# Side-chain swaps in a minibinder against a histidine phosphatase family protein

The target is a histidine phosphatase family protein from Rhodobacterales.

Target sequence: MTKRLILMRHAESGWKGSEVDDHDRCLTQQGVSDAHAGGAWLAKKAHLPDVALVSTSRRTRETLTAAQENMPDCAVGFLPELYLGSPGRLLSVLQQRSENTVMMIAHNPGIAALAAGLLAGRFPHPQFRTYPSGAISVIDFDLTSWSDIQPASGLATDFVIPSEF

Starting binder sequence: EEEIFFVKGGWVLVFVAEDDDTDFIYVFVMVWGPGTNIFEQLKLKKDESNEEIVESIEKFEEEVLEKIEDEEVKEYIKERFEEVLEQFK

Co-folded model of the target and the binder:
């Protein structure tokens, strides 16, 4: 049985440091445009999630909102566990799901590390390891249950960065 | 490095990542296999001295190794940490 994971890093966001609480940082105008185009790309490729699991931060929520303008509605969960989550925390959340196609919108470096750990073999894209803002992975698994997911078992179906949408 | 290494039906990944959104460097350890599910990270400030960074990484390595029973997996992890530490010496 095929299950699909869509891993998206939030789009470009502004301001670092103490002047704005990190959780509340917004997307830049370019970030909004990129997220909008990313949603269109997902729809064009028929990579449509049954559920989107999204970090509670503002930049991940805004990424979802912009992407969804071009996608059918799906169930959405806003999860504090995904905010700056480790790859293990992200994996634990995924392992609890029952949906066939799960999208996660979260943060580096946890999302990049999880994607690397799940793939069978090396992914050829030169920016896969850096996982730029707005990047999307689509990874397929032969699984009955997400709780059975194994390391290095995923087939990389797509990896795309905003300049490639 | 980023090589996946299979040990007794599992795999081990130890690597350094830099987040362009923050002033932090991360060291990740992922050990995922029969009877072992370890996903640990160390968060380091970019402006710490290399000496402070090395001490933090060495302490982190000790903590990770305490959670692992398999000697072959331990040896692999030690080798990977040597490579990580060389980046800061």
């Amino acid at each position: 049985m095929t299950k699909r994971l869509i891993l998206m890093r939030h789009a470009e966001s502004g301001w670092k440091g103490s002047e704005v609480d990190d959780h509340d940082r917004c997307l830049t105008q370019q970030g909004v445009s990129d997220a909008h185009a990313g949603g269109a790309w997902l729809a064009k490729k028929a990579h449509l999630p049954d559920v989107a699991l999204v970090s509670t931060s503002r930049r991940t929520r805004e990424t979802l909102t912009a992407a969804q303008e071009n996608m059918p509605d799906c169930a959405v969960g806003f999860l504090p566990e995904l905010y700056l989550g480790s790859p293990g925390r992200l994996l634990s959340v995924l392992q609890q799901r029952s949906e066939n196609t799960v999208m996660m919108i979260a943060h580096n470096p946890g999302i990049a590390a999880l994607a690397a750990g799940l793939l069978a073999g090396r992914f050829p894209h030169p920016q896969f390891r850096t996982y730029p803002s707005g990047a999307i992975s689509v990874i397929d698994f032969d699984l009955t249950s997400w709780s059975d997911i194994q390391p290095a078992s995923g087939l990389a179906t797509d990896f795309v960065i905003p300049s490639e949408f | 490095e980023e090589e996946i290494f299979f040990v007794k039906g599992g795999w081990v990944l130890v690597f350094v990542a830099e987040d362009d959104d923050t002033d932090f460097i991360y060291v990740f350890v992922m050990v995922w296999g029969p009877g072992t599910n370890i996903f640990e990270q160390l968060k380091l400030k970019k402006d710490e001295s290399n000496e402070e960074i090395v001490e933090s990484i060495e302490k982190f390595e000790e903590e990770v190794l305490e959670k692992i029973e398999d000697e072959e997996v331990k040896e692999y992890i030690k080798e990977r940490f040597e490579e990580v530490l060389e980046q800061f010496k």

All structures here are modeled, so every effect on binding is a prediction, not a measurement.

## 1. E3Q

Binder residue E3 lies in a loop, without lasting target contact. Swapping it for glutamine leaves predicted binding about level with the reference, the best design so far and initially the starting binder. Q3 also finds no partner, which may explain why the charge matters little.

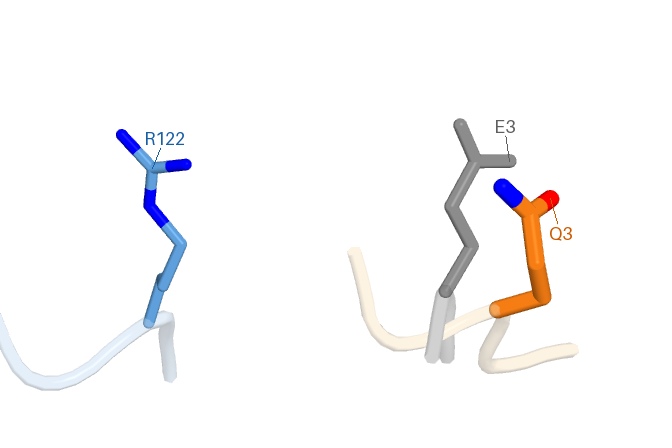
E3Q near target R122, with the old side chain gray, the new one orange and target residues blue. Only one of the repeated predictions is pictured each time, with dashes for its possible hydrogen bonds; the description keeps to bonds found in a majority of the models.

## 2. F15Y, A17K and D21N

On the binder's second strand, F15 rests against target A113 and A17 grazes P109, while loop residue D21 forms a salt bridge with target R9 and a hydrogen bond with H10. The triple swap is computed to be unfavorable. No reliable binding arrangement emerges, so lost charge pairing and polar groups facing a nonpolar surface are only possible causes.

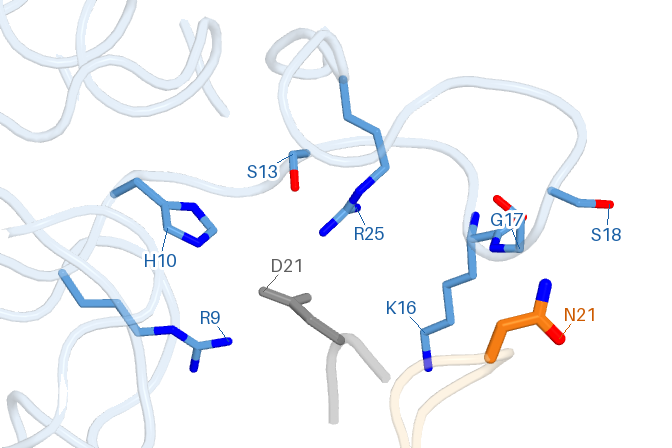
D21N, overlaid on the reference pose, near target R9, H10 and R25.

## 3. A17P and D20K

Binder A17 brushes target P109, and loop residue D20 pairs with target R9. By the score, this design is comparable to the reference, which stays. Neither new residue holds a contact, suggesting that the D20 salt bridge is dispensable.

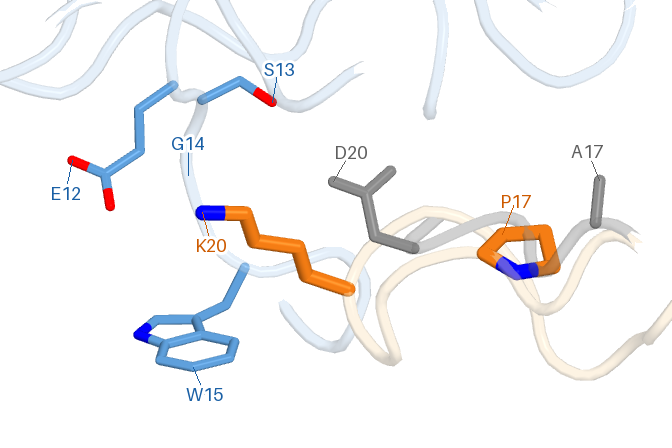
D20K and A17P near target E12, S13, G14 and W15, with the old binder overlaid on the new pose.

## 4. D19F, F28W and W32S

Binder loop residue D19 pairs with target R9 and touches N108. On the third strand, F28 meets target P87, P109 and A113, while W32 nestles among L91, L118, I149, Q150 and P151. The design is predicted to bind more weakly. Its placement is uncertain; a lost salt bridge, crowding at position 28 or the missing tryptophan could each contribute.

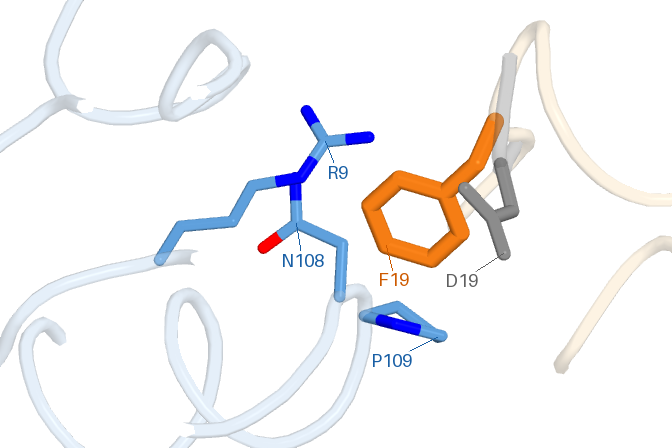
D19F, superimposed on the reference pose, beside target R9, N108 and P109.

## 5. A17V and F28V

Binder A17 only just reaches target P109, whereas F28 covers P87, P109 and A113. With valine at both positions, the design is predicted to bind far more tightly and becomes the reference.

V17 now presses against target N108 and P109, V28 keeps P109, and binder F39 gains P87. Enlarging one side chain while trimming the other may let the strands lie more evenly on the target's helices, although neither swap is tested alone.

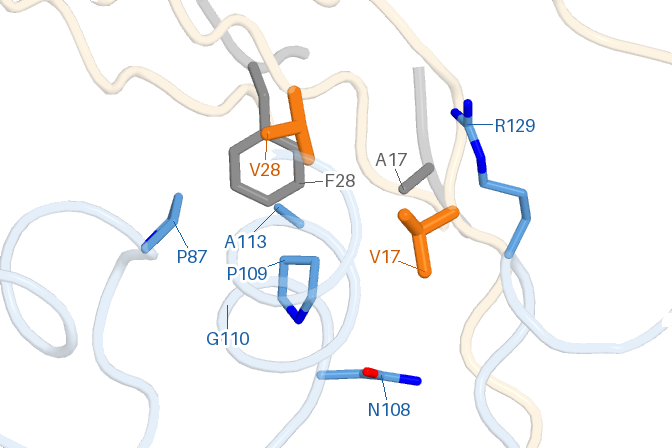
F28V and A17V facing target P87, N108, P109 and A113.

## 6. F15M

The ring of binder F15 lies on target A113. Methionine is superior by the score and is carried forward. M15 reaches both A113 and A116, although binder F39 loses target P87. A flexible nonpolar chain probably follows this alanine-lined helix face more closely than a rigid ring.

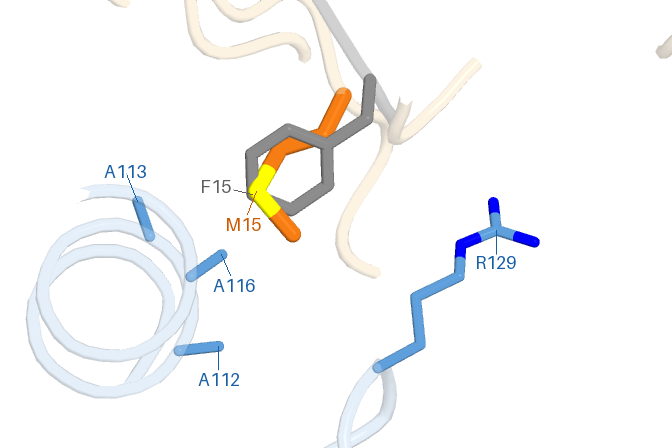
F15M beside target A112, A113, A116 and R129.

## 7. M15K and D20Y

Binder M15 spans target A113 and A116, and D20 forms a salt bridge with R9. Replacing both is computed to be strongly unfavorable. The modeling yields no trustworthy pose. Since design 3 tolerates losing D20, a charged lysine against the alanines is the likelier cause, though the tyrosine cannot be excluded.

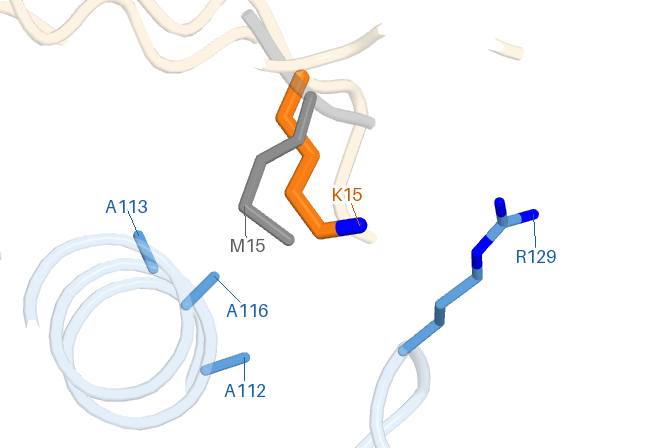
M15K near target A112, A113, A116 and R129.

## 8. E1L, V28I and F39M

In the current reference, binder E1 has no stable partner, V28 touches target P87, P109 and A113, and fourth-strand F39 lies over G88. This combination is inferior by the score. L1 skims target R129, I28 retains P109 and A113 but not P87, and M39 meets G88 and L91. Isoleucine may be too bulky here, but its effect is not isolated.

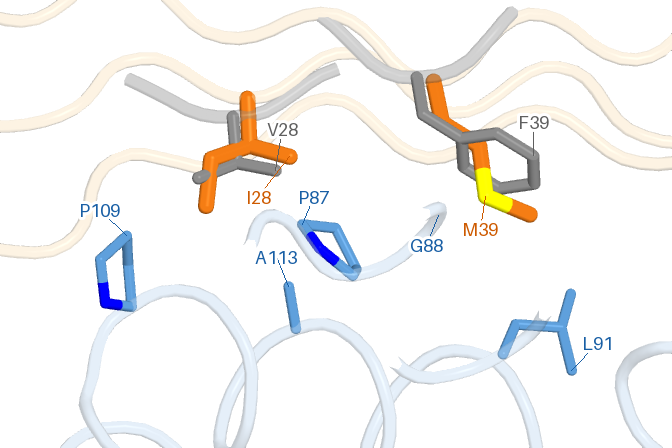
V28I and F39M with target P87, G88, L91, P109 and A113.

## 9. L13V and F39L

Binder L13, on the second strand, lightly touches target A113, A116 and G117, and F39 covers G88. Predicted binding is essentially unchanged, and the reference stands. L39 contacts target P87, G88 and L91, with a hydrogen bond between its backbone and that of G88. V13 loses contact, and binder M15 and V28 both leave target A113, so gains and losses may cancel.

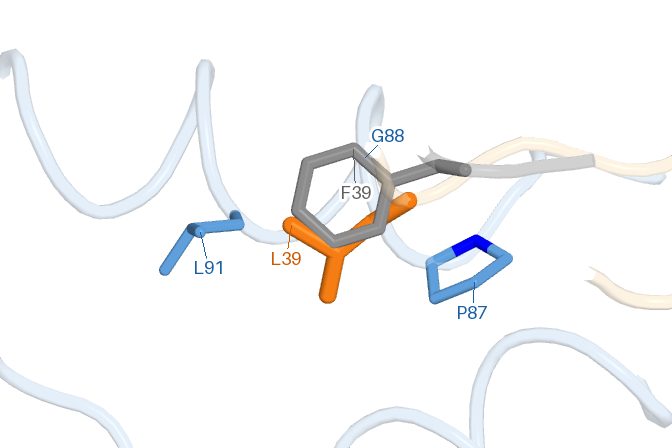
F39L against target P87, G88 and L91.

## 10. E40D

Binder E40 sits on the fourth strand without engaging the target. The swap is computed to be neutral and is not kept. D40 likewise has no partner, and shortening an unengaged acid presumably changes little.

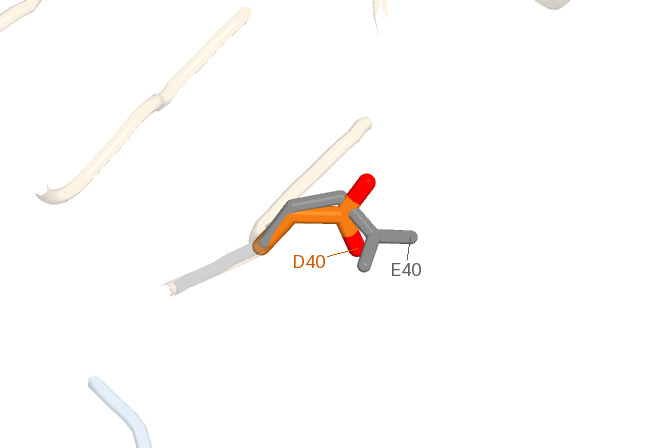
E40D, with no target residue near enough to draw.

## 11. E2F, V28A and W32T

Binder loop residue E2 has no regular contact, V28 meets target P87, P109 and A113, and W32 occupies the patch around L91, L118 and I149. Much weaker binding is predicted for this design. F2 finds target A116, F128 and R129, but A28 disengages and T32 keeps only P151. The lost nonpolar packing probably outweighs the new contacts.

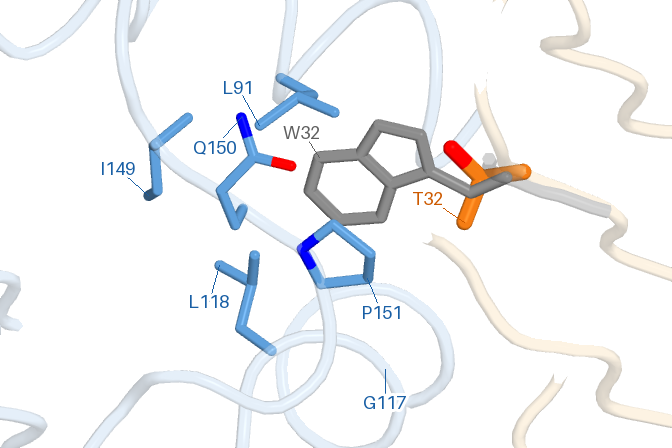
W32T among target L91, L118, I149, Q150 and P151.

## 12. D21W

Binder D21 now forms salt bridges with target R25 and R59, plus a backbone hydrogen bond with W15. Tryptophan here is computed to be unfavorable. W21 leans on target E12 instead, and this single swap suggests that a neutral ring cannot replace an acid between arginines.

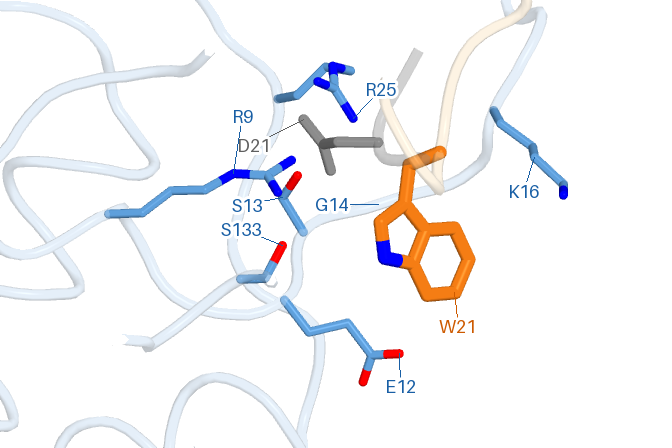
D21W near target R9, E12 and R25.

## 13. E1N, V16I and D21R

Binder E1 and second-strand V16 lack steady partners, while D21 engages target W15, R25 and R59. By the score, the design is inferior to the reference. N1 grazes target R122, I16 grazes R129, and R21 forms a salt bridge with E12. That pairing apparently fails to replace the arginine contacts, consistent with design 12, though the other swaps may contribute.

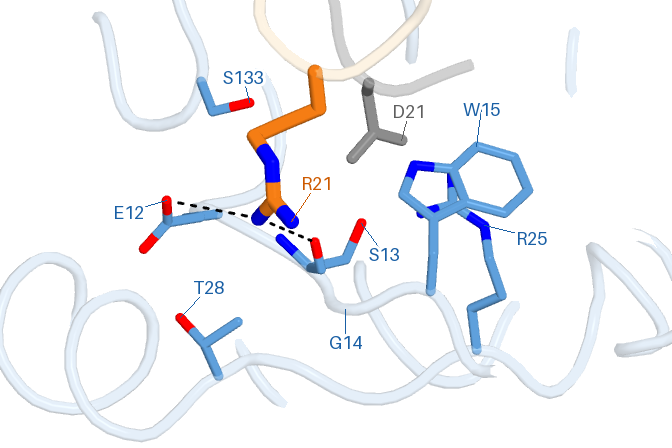
D21R near target E12, W15 and R25.

## 14. E1S, E2G and W11H

Binder E1 and E2 make no persistent contact, and W11, on the second strand, rests on target G117 and P151. Together the swaps are computed to be favorable, giving a new reference.

S1 and G2 brush target R129, G2 also reaches A116, and H11 keeps P151. Binder I4 now settles on target G117 and A152, and binder L13 on A113. Smaller side chains may let these neighbors approach, but no single swap can take the credit.

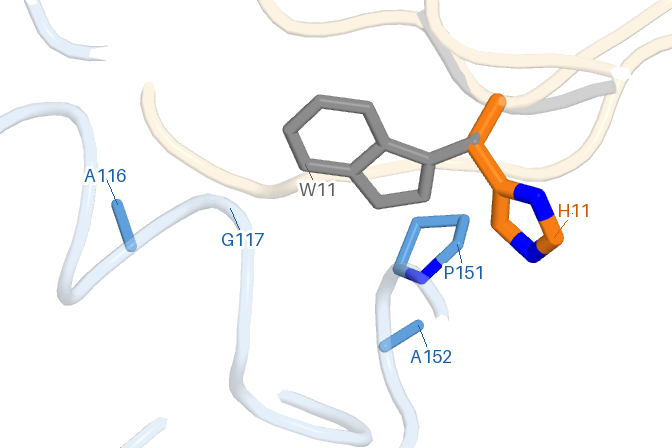
W11H beside target A116, G117, P151 and A152.

## 15. F6N, G10S and E40D

Binder F6, G10 and E40, on the first, second and fourth strands, hold no target contact. The design is predicted to bind more tightly, and all three swaps are retained. The new residues are equally unengaged, so contacts do not explain the gain. E40D alone is neutral in design 10, pointing tentatively to the other swaps or the combination.

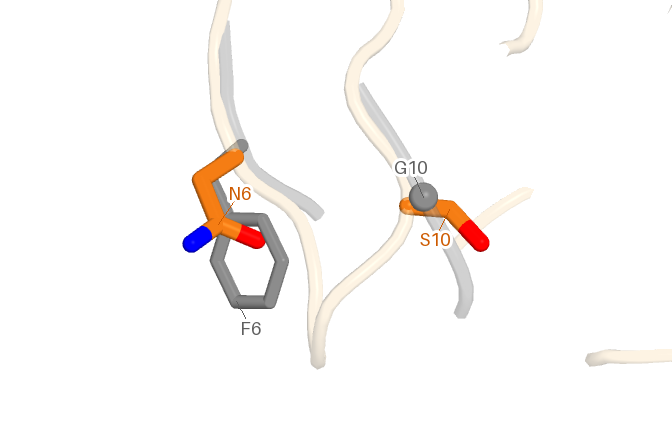
F6N and G10S, with no target residue within drawing range.

## 16. I38V

Binder I38, on the fourth strand, has no lasting partner. Valine is about equivalent by the score and is not adopted. V38 also stays off the target, and a new contact between binder Q41 and target S86 brings no evident benefit.

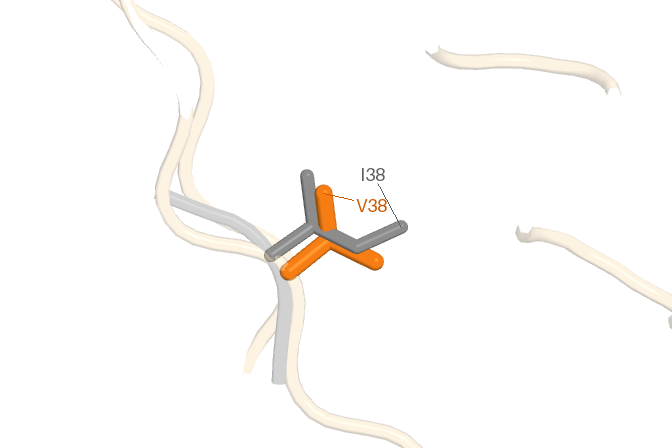
I38V, with no target residue close enough to show.

## The final design and what the predictions favor

Design 15 is the best overall and is predicted to bind far more tightly than the starting binder, with a confidently modeled interface. It carries E1S, E2G, F6N, G10S, W11H, F15M, A17V, F28V and E40D.

Final binder sequence: SGEIFNVKGSHVLVMVVEDDDTDFIYVVVMVWGPGTNIFDQLKLKKDESNEEIVESIEKFEEEVLEKIEDEEVKEYIKERFEEVLEQFK

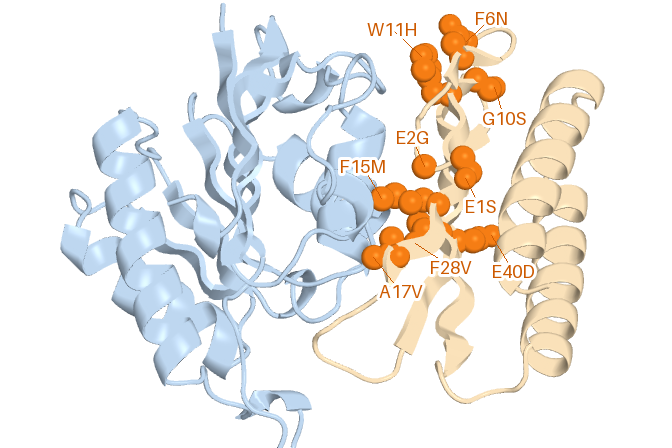
The final complex, with the target pale blue, the binder pale orange and side chains that differ from the start as orange spheres.

The predictions favor a nonpolar strand face of moderate bulk against the target's prolines and alanines. Binder M15 suits target A112, A113 and A116, while valines at binder positions 17 and 28 together fit around target P109. A large ring appears useful at binder position 32, against target L91, L118 and I149 to P151, although it is never replaced alone. Binder I4, H11, L13, Y26, M30 and F39 complete the packing, with leucine apparently tolerated at position 39.

Beside this face, the predictions favor an acidic binder loop, with D21 paired to target R25 and R59 and D19 to R9; binder D20 seems more forgiving. They argue against removing the acid at position 21 and, less certainly because those swaps come in groups, against charge at position 15, side chains larger or smaller than valine at 28, and small polar residues at 32.